User: The target is a chromo domain-containing protein from a Betaproteobacteria bacterium.

Target sequence: MFSPCYQLADIKAFKGKGAAHAAQRWVREAQTRLDAVYQEMEALKTRTRSVAGRSFAIEVYRRNRAGDVTVRWRWISGEHCTWEAVAPEVAQMPRVLREFYTEINIEMHTLNAVEASIRCECRRAINLIDLINGPGGRIS

Starting binder: SVVDELARLFNAARTSQEFVEAQARTAQILKEEGFTTSESIRILEELLARMKDQDSREMIAALLAAYRRRRRRERRSGGPPS

Modelled complex:
């Protein structure tokens, strides 16, 4: 596990003339991590869509380039649904599928939480760049 | 044979993800080989008869049911596809 306090160790990089470069690096690094999350979200979609005879699967929703991206359950009929809505159907499935969908549901919630956290991180870093480059900062 | 290859896929599966992958790979192989829906059903029936492991049998049965539904749709529409 990498240091959970990397931001504390990195704060010294935001002093002096290098602050804009440090903030720009922060954005790039966070975006790289975010792109990896999006790849995992697409993988969940693919995995659930590969189940024969499925009534529901995971879909990836992106609102815009700068907006949130989430994974959600969706009936094949097109309606969005929650785990609570599909869980009764899962309970009637064979053991293998019950385990599969339960594991996927945990992964889905995990990816949505991680995406939100990294996206917030990206937004904060971008705002810092704007502060540094704006009227109250050094240059623009 | 195709049935032998498919049996090896299911016999190698251990986790729930691997069983889902074996099912998906089976459908892919049937498509790539160019089998009709009816031919695929016969292959899946033979596979099911050979497999003894309950997890494998349940996953194959689910795939077989999907193919039988597809065949019914094809017969109702009079259409050739899938």
């Amino acid at each position: 596990m990498f240091s959970p306090c990397y931001q504390l160790a990195d704060i010294k990089a935001f002093k002096g003339k290098g602050a804009a470069h440090a903030a720009q690096r922060w954005v790039r690094e966070a975006q790289t991590r975010l792109d990896a999350v999006y790849q995992e979200m697409e993988a969940l979609k693919t995995r659930t869509r590969s189940v024969a005879g499925r009534s529901f699967a995971i879909e990836v929703y992106r609102r815009n380039r700068a907006g949130d991206v989430t994974v959600r359950w969706r009936w094949i009929s097109g309606e969005h649904c929650t785990w609570e809505a599909v869980a009764p159907e899962v309970a009637q499935m064979p053991r293998v599928l019950r385990e599969f969908y339960t594991e996927i549901n945990i992964e889905m919630h995990t990816l949505n939480a991680v995406e939100a956290s990294i996206r917030c991180e990206c937004r904060r870093a971008i705002n810092l760049i704007d502060l540094i480059n704006g009227p109250g900062g050094r240059i623009s | 044979s195709v049935v032998d290859e498919l049996a090896r896929l299911f016999n190698a599966a251990r986790t729930s993800q691997e069983f889902v992958e074996a099912q998906a790979r089976t459908a892919q192989i049937l498509k790539e080989e160019g089998f009709t829906t009816s031919e695929s059903i016969r292959i899946l029936e033979e596979l099911l008869a050979r497999m003894k492991d309950q997890d494998s049998r349940e996953m194959i049965a689910a795939l077989l049911a999907a193919y039988r539904r597809r065949r019914r749709r094809e017969r109702r529409s009079g259409g050739p596809p899938s």

Advisor: Every structure and binding outcome here is a prediction, with no measurement behind it.

User: What happens with D55P, E58M, A62G and R69E in the binder's fourth helix?

Advisor: D55 forms a salt bridge with target R95 and rests on V96. E58 touches target P94, A62 has no steady partner, and R69 grazes target G53. Predicted affinity decreases sharply. The binder shifts, bringing P55 onto target P94 and M58 onto target M93 and L97, while G62 makes a backbone hydrogen bond with G53. Hydrogen bonds to target E103 and R47 vanish along with the salt bridge, probably outweighing the gains.

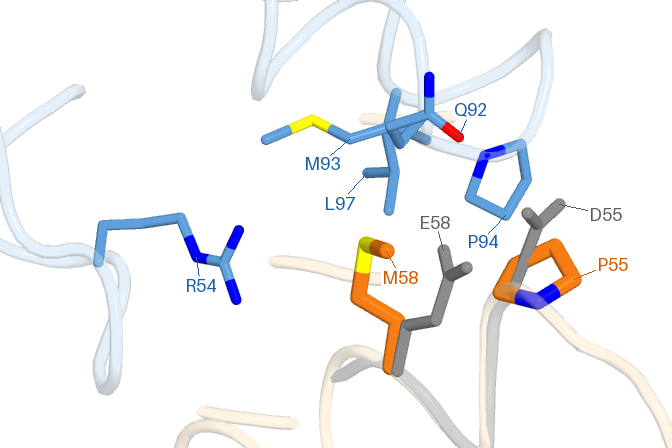
E58M and D55P near target M93, P94 and L97, with the old binder overlaid on the new pose, old side chains gray, new ones orange and target residues blue. These views use one predicted model apiece and draw its polar contacts as dashes; the text follows the consensus of the predictions, so the two can differ.

User: What about A24T, D55Y and L63V on the starting design?

Advisor: A24 brushes target S50, D55 pairs with target R95, and L63 lies against target A52. The variant scores far below the start. No reliable bound arrangement emerges, so losing the salt bridge is only a possible cause.

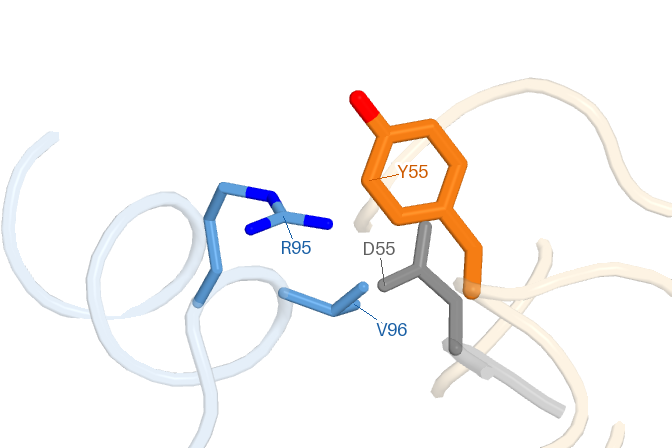
D55Y beside target R95 and V96.

User: And Q23W alone?

Advisor: Q23, in helix 2, touches target A52 and hydrogen-bonds to its backbone. The substitution is expected to hurt. Tryptophan contacts target L97 instead, and binder A62 meets target P94. The added nonpolar contact apparently cannot replace the hold on A52.

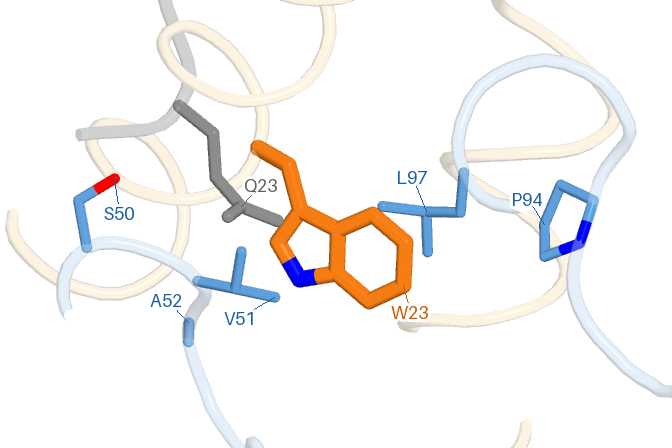
Q23W with target A52, P94 and L97.

User: How does its neighbor fare with A24K?

Advisor: A24 only skims target S50. With lysine, predicted affinity decreases. K24 makes fuller contact with S50, so the contacts leave the decline unexplained, though confining a flexible, charged side chain may carry a cost.

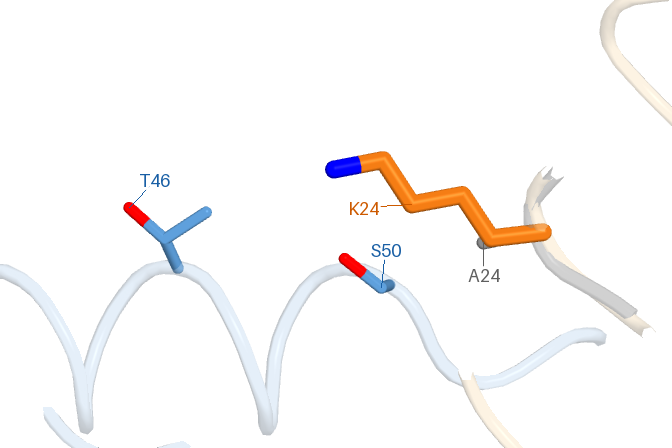
A24K near target T46 and S50.

User: What does Q17R do?

Advisor: Q17, also in helix 2, leans on target R47 and hydrogen-bonds to it. This variant scores above the start and becomes the best design so far. R17 still lies against R47, but loses the hydrogen bond and brings two positive charges together. Arginines can stack their flat guanidinium groups, which might account for the gain.

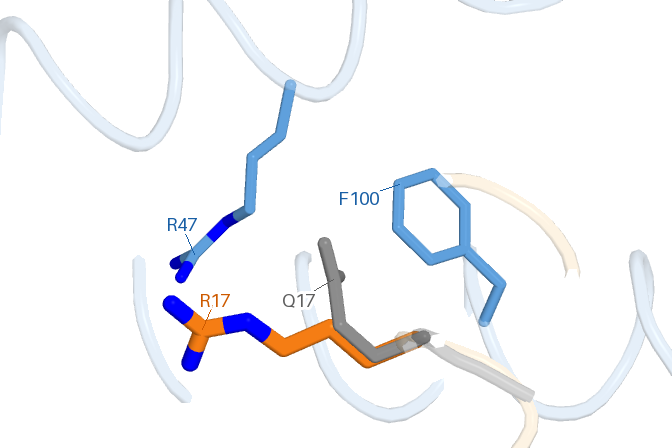
Q17R beside target R47 and F100.

User: Suppose R76A is added to that.

Advisor: R76, in helix 4, has no lasting contact with the target. Predicted affinity is essentially unchanged, and R76 stays. Alanine finds no partner either, consistent with a position outside the interface.

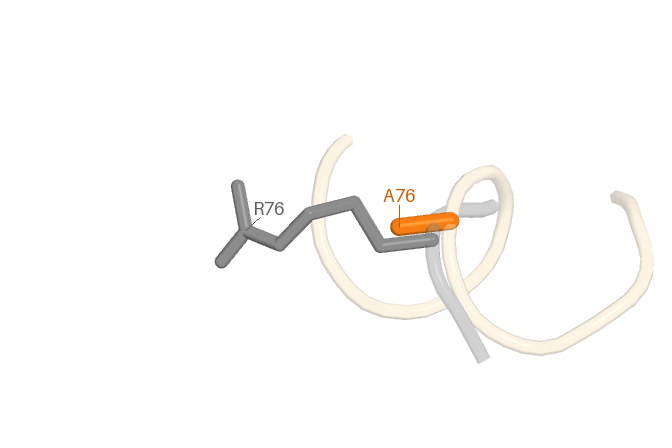
R76A, with no target residue near enough to draw.

User: And I41V?

Advisor: I41 sits in helix 3 without a steady target partner. The variant scores about level with the best design so far and is not adopted. Valine also stays clear of the target, and the fold presumably tolerates the smaller side chain.

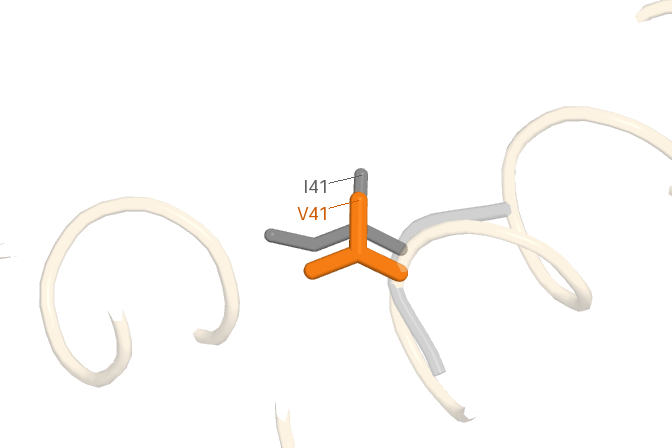
I41V, with no target residue in drawing range.

User: What about reversing a charge with R17E?

Advisor: R17 rests against the similarly charged target R47. The reversal is expected to hurt, although E17 forms a salt bridge with R47 and also touches target F100. The contacts do not explain this, and charge pairing alone seems a poor guide here.

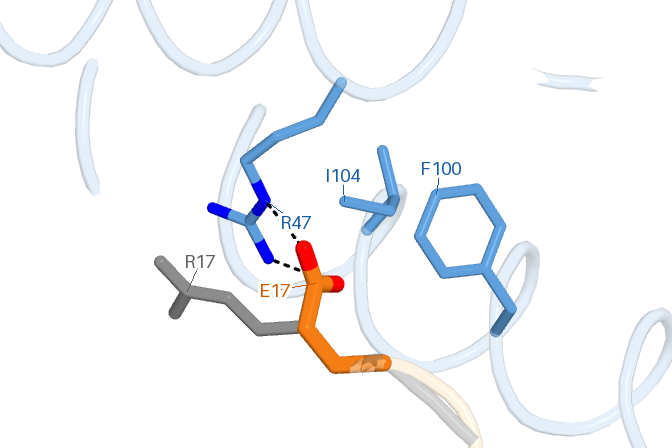
R17E with target R47, F100 and I104.

User: How do S16V, L63K and R69N fare together?

Advisor: S16, in helix 2, nestles against target V96, E99 and F100 and hydrogen-bonds to E103. L63 touches target A52, and R69 skims target G53. Predicted affinity decreases greatly. V16 keeps the packing without the hydrogen bond, K63 only grazes A52, and N69 has no steady partner. Binder E58 moves from target P94 to the R95 backbone, while binder M59 and A62 meet P94. A branched residue at 16 or a charge at 63 may fit poorly, but neither is isolated.

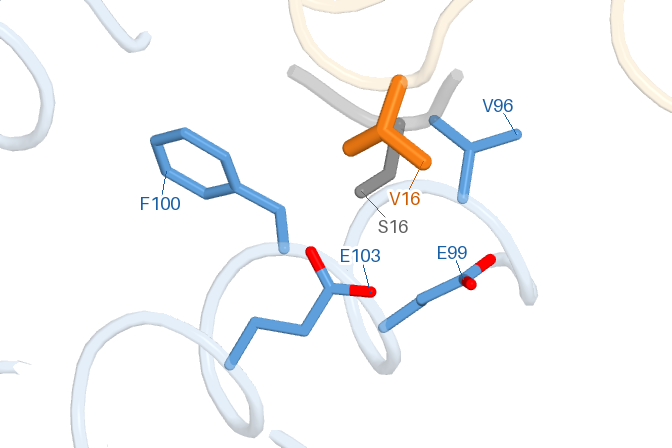
S16V among target V96, E99, F100 and E103.

User: What about S16A, Q23H and A61R?

Advisor: S16 hydrogen-bonds to target E103 and Q23 to the backbone of target A52, while A61 has no regular contact. Predicted affinity increases, making this the best design so far. A16 keeps serine's packing, so the E103 bond appears dispensable. H23 preserves the bond to A52, R61 stays off the target, and binder L63 loosens from A52. Alanine's preference for helices may contribute, but no single substitution can take the credit.

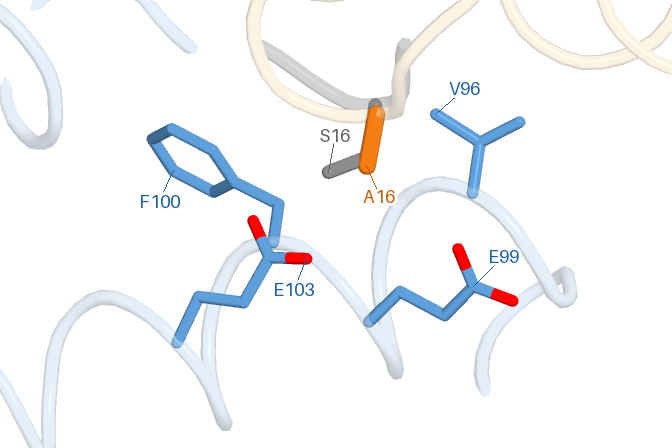
S16A with target V96, E99, F100 and E103.

User: From there, what do A16I, F19K, M59F and A66I do?

Advisor: A16 sits against target V96, E99 and F100, and F19 against V96. In helix 4, M59 covers target V96 and L97, and A66 meets target A52. The variant scores far below the best design so far, and its placement on the target is uncertain. Larger side chains plus a charge beside V96 plausibly disrupt a close, nonpolar fit.

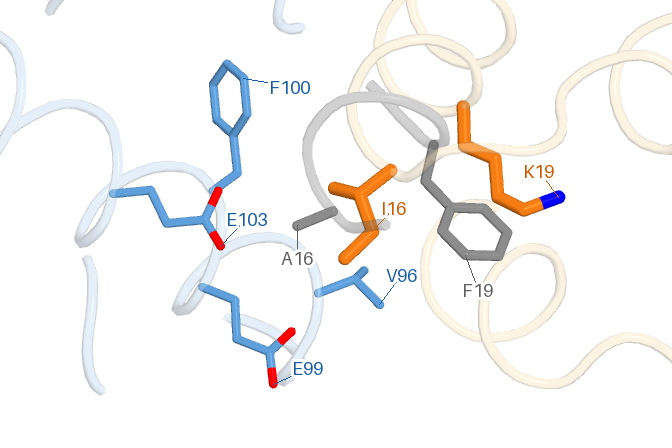
A16I and F19K near target V96, E99 and F100.

User: And R17A, D55E, E58L and R69I?

Advisor: R17 contacts target R47, D55 pairs with target R95, E58 rests on target P94, and R69 brushes target G53. The set is expected to hurt. E55 retains the salt bridge, L58 touches target P94 and V96, and binder H23 gains a bond to the backbone of target S50. However, A17 hardly reaches R47, I69 has no steady contact, and binder M59 leaves V96. The lost packing may outweigh the gains.

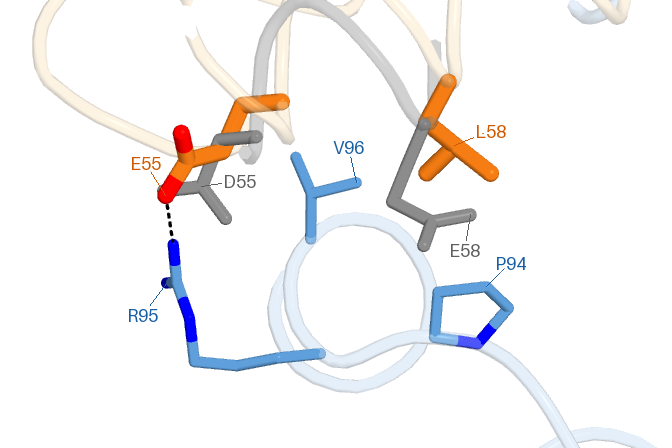
D55E and E58L beside target P94, R95 and V96.

User: What happens with A16Y, L63K, A66L and R69E?

Advisor: A16 fits against target V96, E99 and F100. A66 touches target A52, while L63 and R69 only graze target A52 and G53, respectively. Predicted affinity decreases steeply, with no dependable pose to read contacts from. Crowding where the two alanines sat is a reasonable guess.

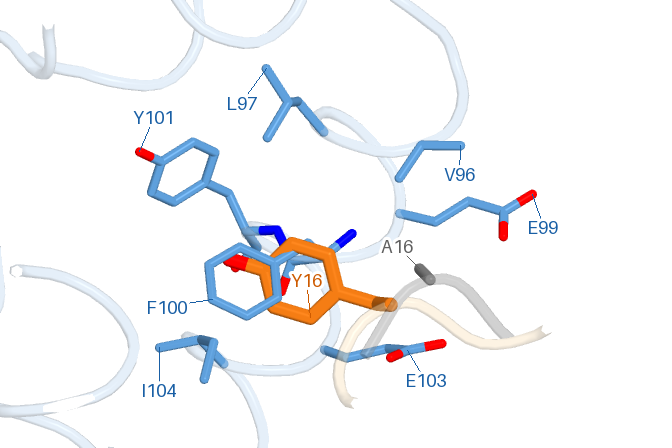
A16Y near target V96, E99, F100 and E103, with the variant overlaid on the earlier design's pose.

User: How about R17K, F19I, D55A and R69M?

Advisor: R17 lies on target R47, F19 on target V96, D55 bridges to target R95, and R69 skims target G53. These substitutions are expected to hurt badly. K17 keeps the like charge near R47 without the packing, and A55 cannot form the salt bridge, both likely costs. I19 still touches V96, M69 has no steady partner, and binder A16 loses target F100.

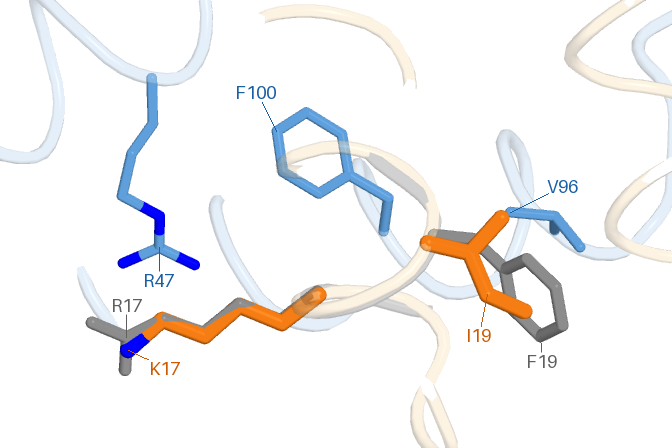
R17K and F19I with target R47, V96 and F100.

User: What does D55F do by itself?

Advisor: D55 pairs its negative charge with target R95 and touches V96. The variant scores far below the best design so far. Phenylalanine lies against both residues but offers no charge, suggesting that packing cannot stand in for aspartate's small size and salt bridge.

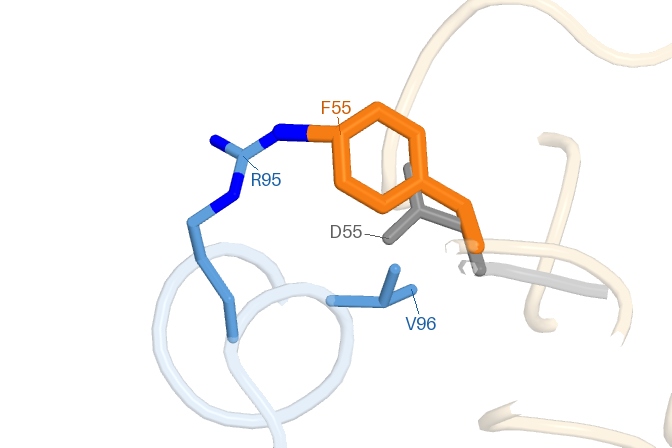
D55F against target R95 and V96.

User: And E58D, M59L, A62V and R69K?

Advisor: E58 touches target P94, and M59 covers target V96 and L97. A62 and R69 just reach target A52 and G53, respectively. The combination is expected to help and becomes the best design so far. D58 and L59 keep the same partners, V62 now sits against A52, and K69 has no steady contact. Valine may fill a small gap, though its effect cannot be separated from the others.

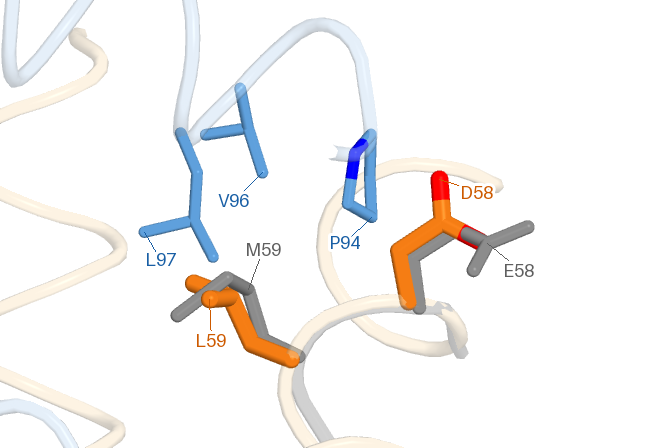
M59L and E58D beside target P94, V96 and L97.

User: What about H23V, D55Q and D58R on that design?

Advisor: H23 hydrogen-bonds to the backbone of target A52, D55 pairs with target R95, and D58 rests on target P94. Predicted affinity decreases sharply, and the binder has no trustworthy placement. Valine's side chain cannot hydrogen-bond, and the other substitutions make the surface near R95 more positive, so both polar anchors are probably compromised.

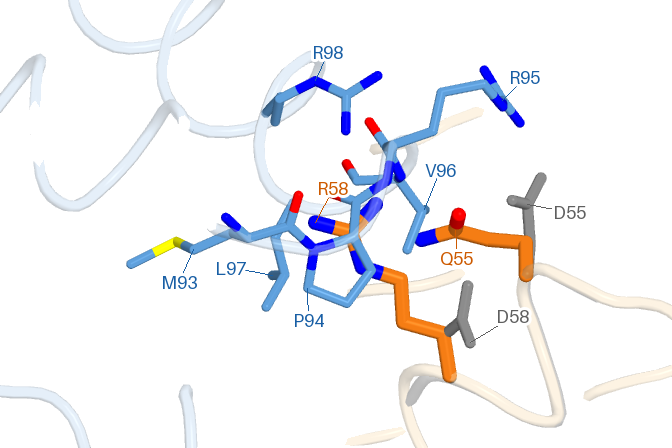
D55Q and D58R near target P94, R95 and V96, with the variant superimposed on the earlier design's pose.

User: How do R17M, F19I, D55H and L63S fare?

Advisor: R17 meets target R47, F19 touches target V96, D55 bridges to target R95, and L63 brushes target A52. The variant scores below the best design so far. M17 spreads across target R47, F100, E103 and I104, while I19 and S63 keep the earlier contacts. Binder H23 adds contacts with target S50 and A52, and binder A16 trades F100 for V96. H55 touches R95 and V96 without a salt bridge, a loss the extra contacts may fail to offset.

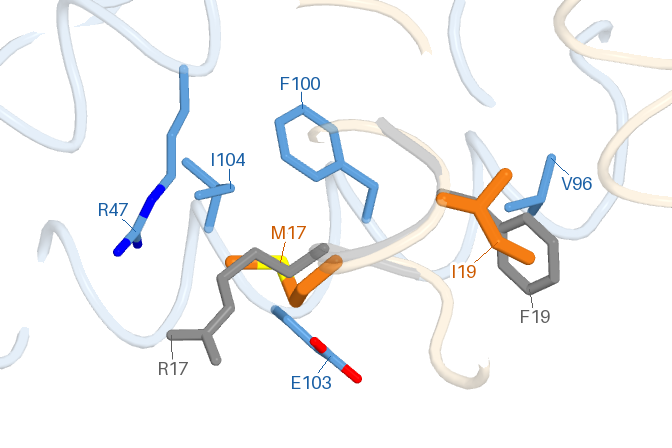
R17M and F19I with target R47, V96, F100, E103 and I104.

User: Which design comes out best overall?

Advisor: The one carrying S16A, Q17R, Q23H, E58D, M59L, A61R, A62V and R69K. It scores far above the start, and its interface is predicted with confidence.

Final binder: SVVDELARLFNAARTAREFVEAHARTAQILKEEGFTTSESIRILEELLARMKDQDSRDLIRVLLAAYRKRRRRERRSGGPPS

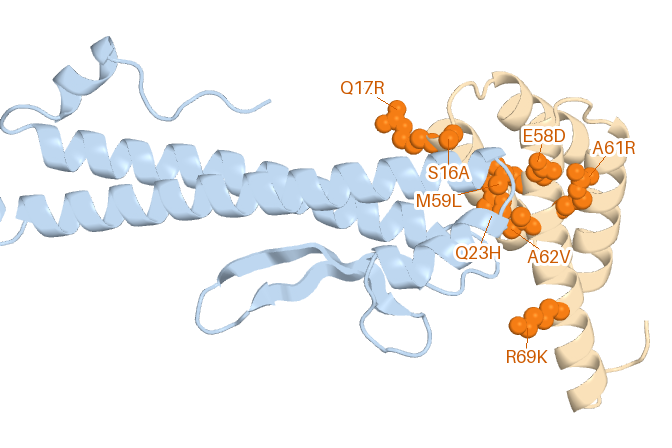
The final complex, with the target pale blue, the binder pale orange and side chains that differ from the start as orange spheres.

User: What does this target want from a binder?

Advisor: The predictions favor binder helices 2 and 4 fitting closely against target P94, V96, L97 and F100 and the loop at A52. Nonpolar binder residues supply much of that fit: A16 and V20 on F100, F19 and L59 on V96, and V62 and A66 on A52. L59 also reaches L97, and binder D58 rests on P94.

Among the binder's polar positions, they favor aspartate at 55 to pair with target R95, a hydrogen-bonding residue such as histidine or glutamine at 23 for the target A52 backbone, and arginine at 17 against target R47 despite the shared charge.

They argue against replacing binder D55, since every variant that does so scores lower, and against Q23W, A24K and R17E. Bulky residues at 16 or 66 and replacements for F19 or L63 also look unfavorable, although that evidence comes only from combined substitutions.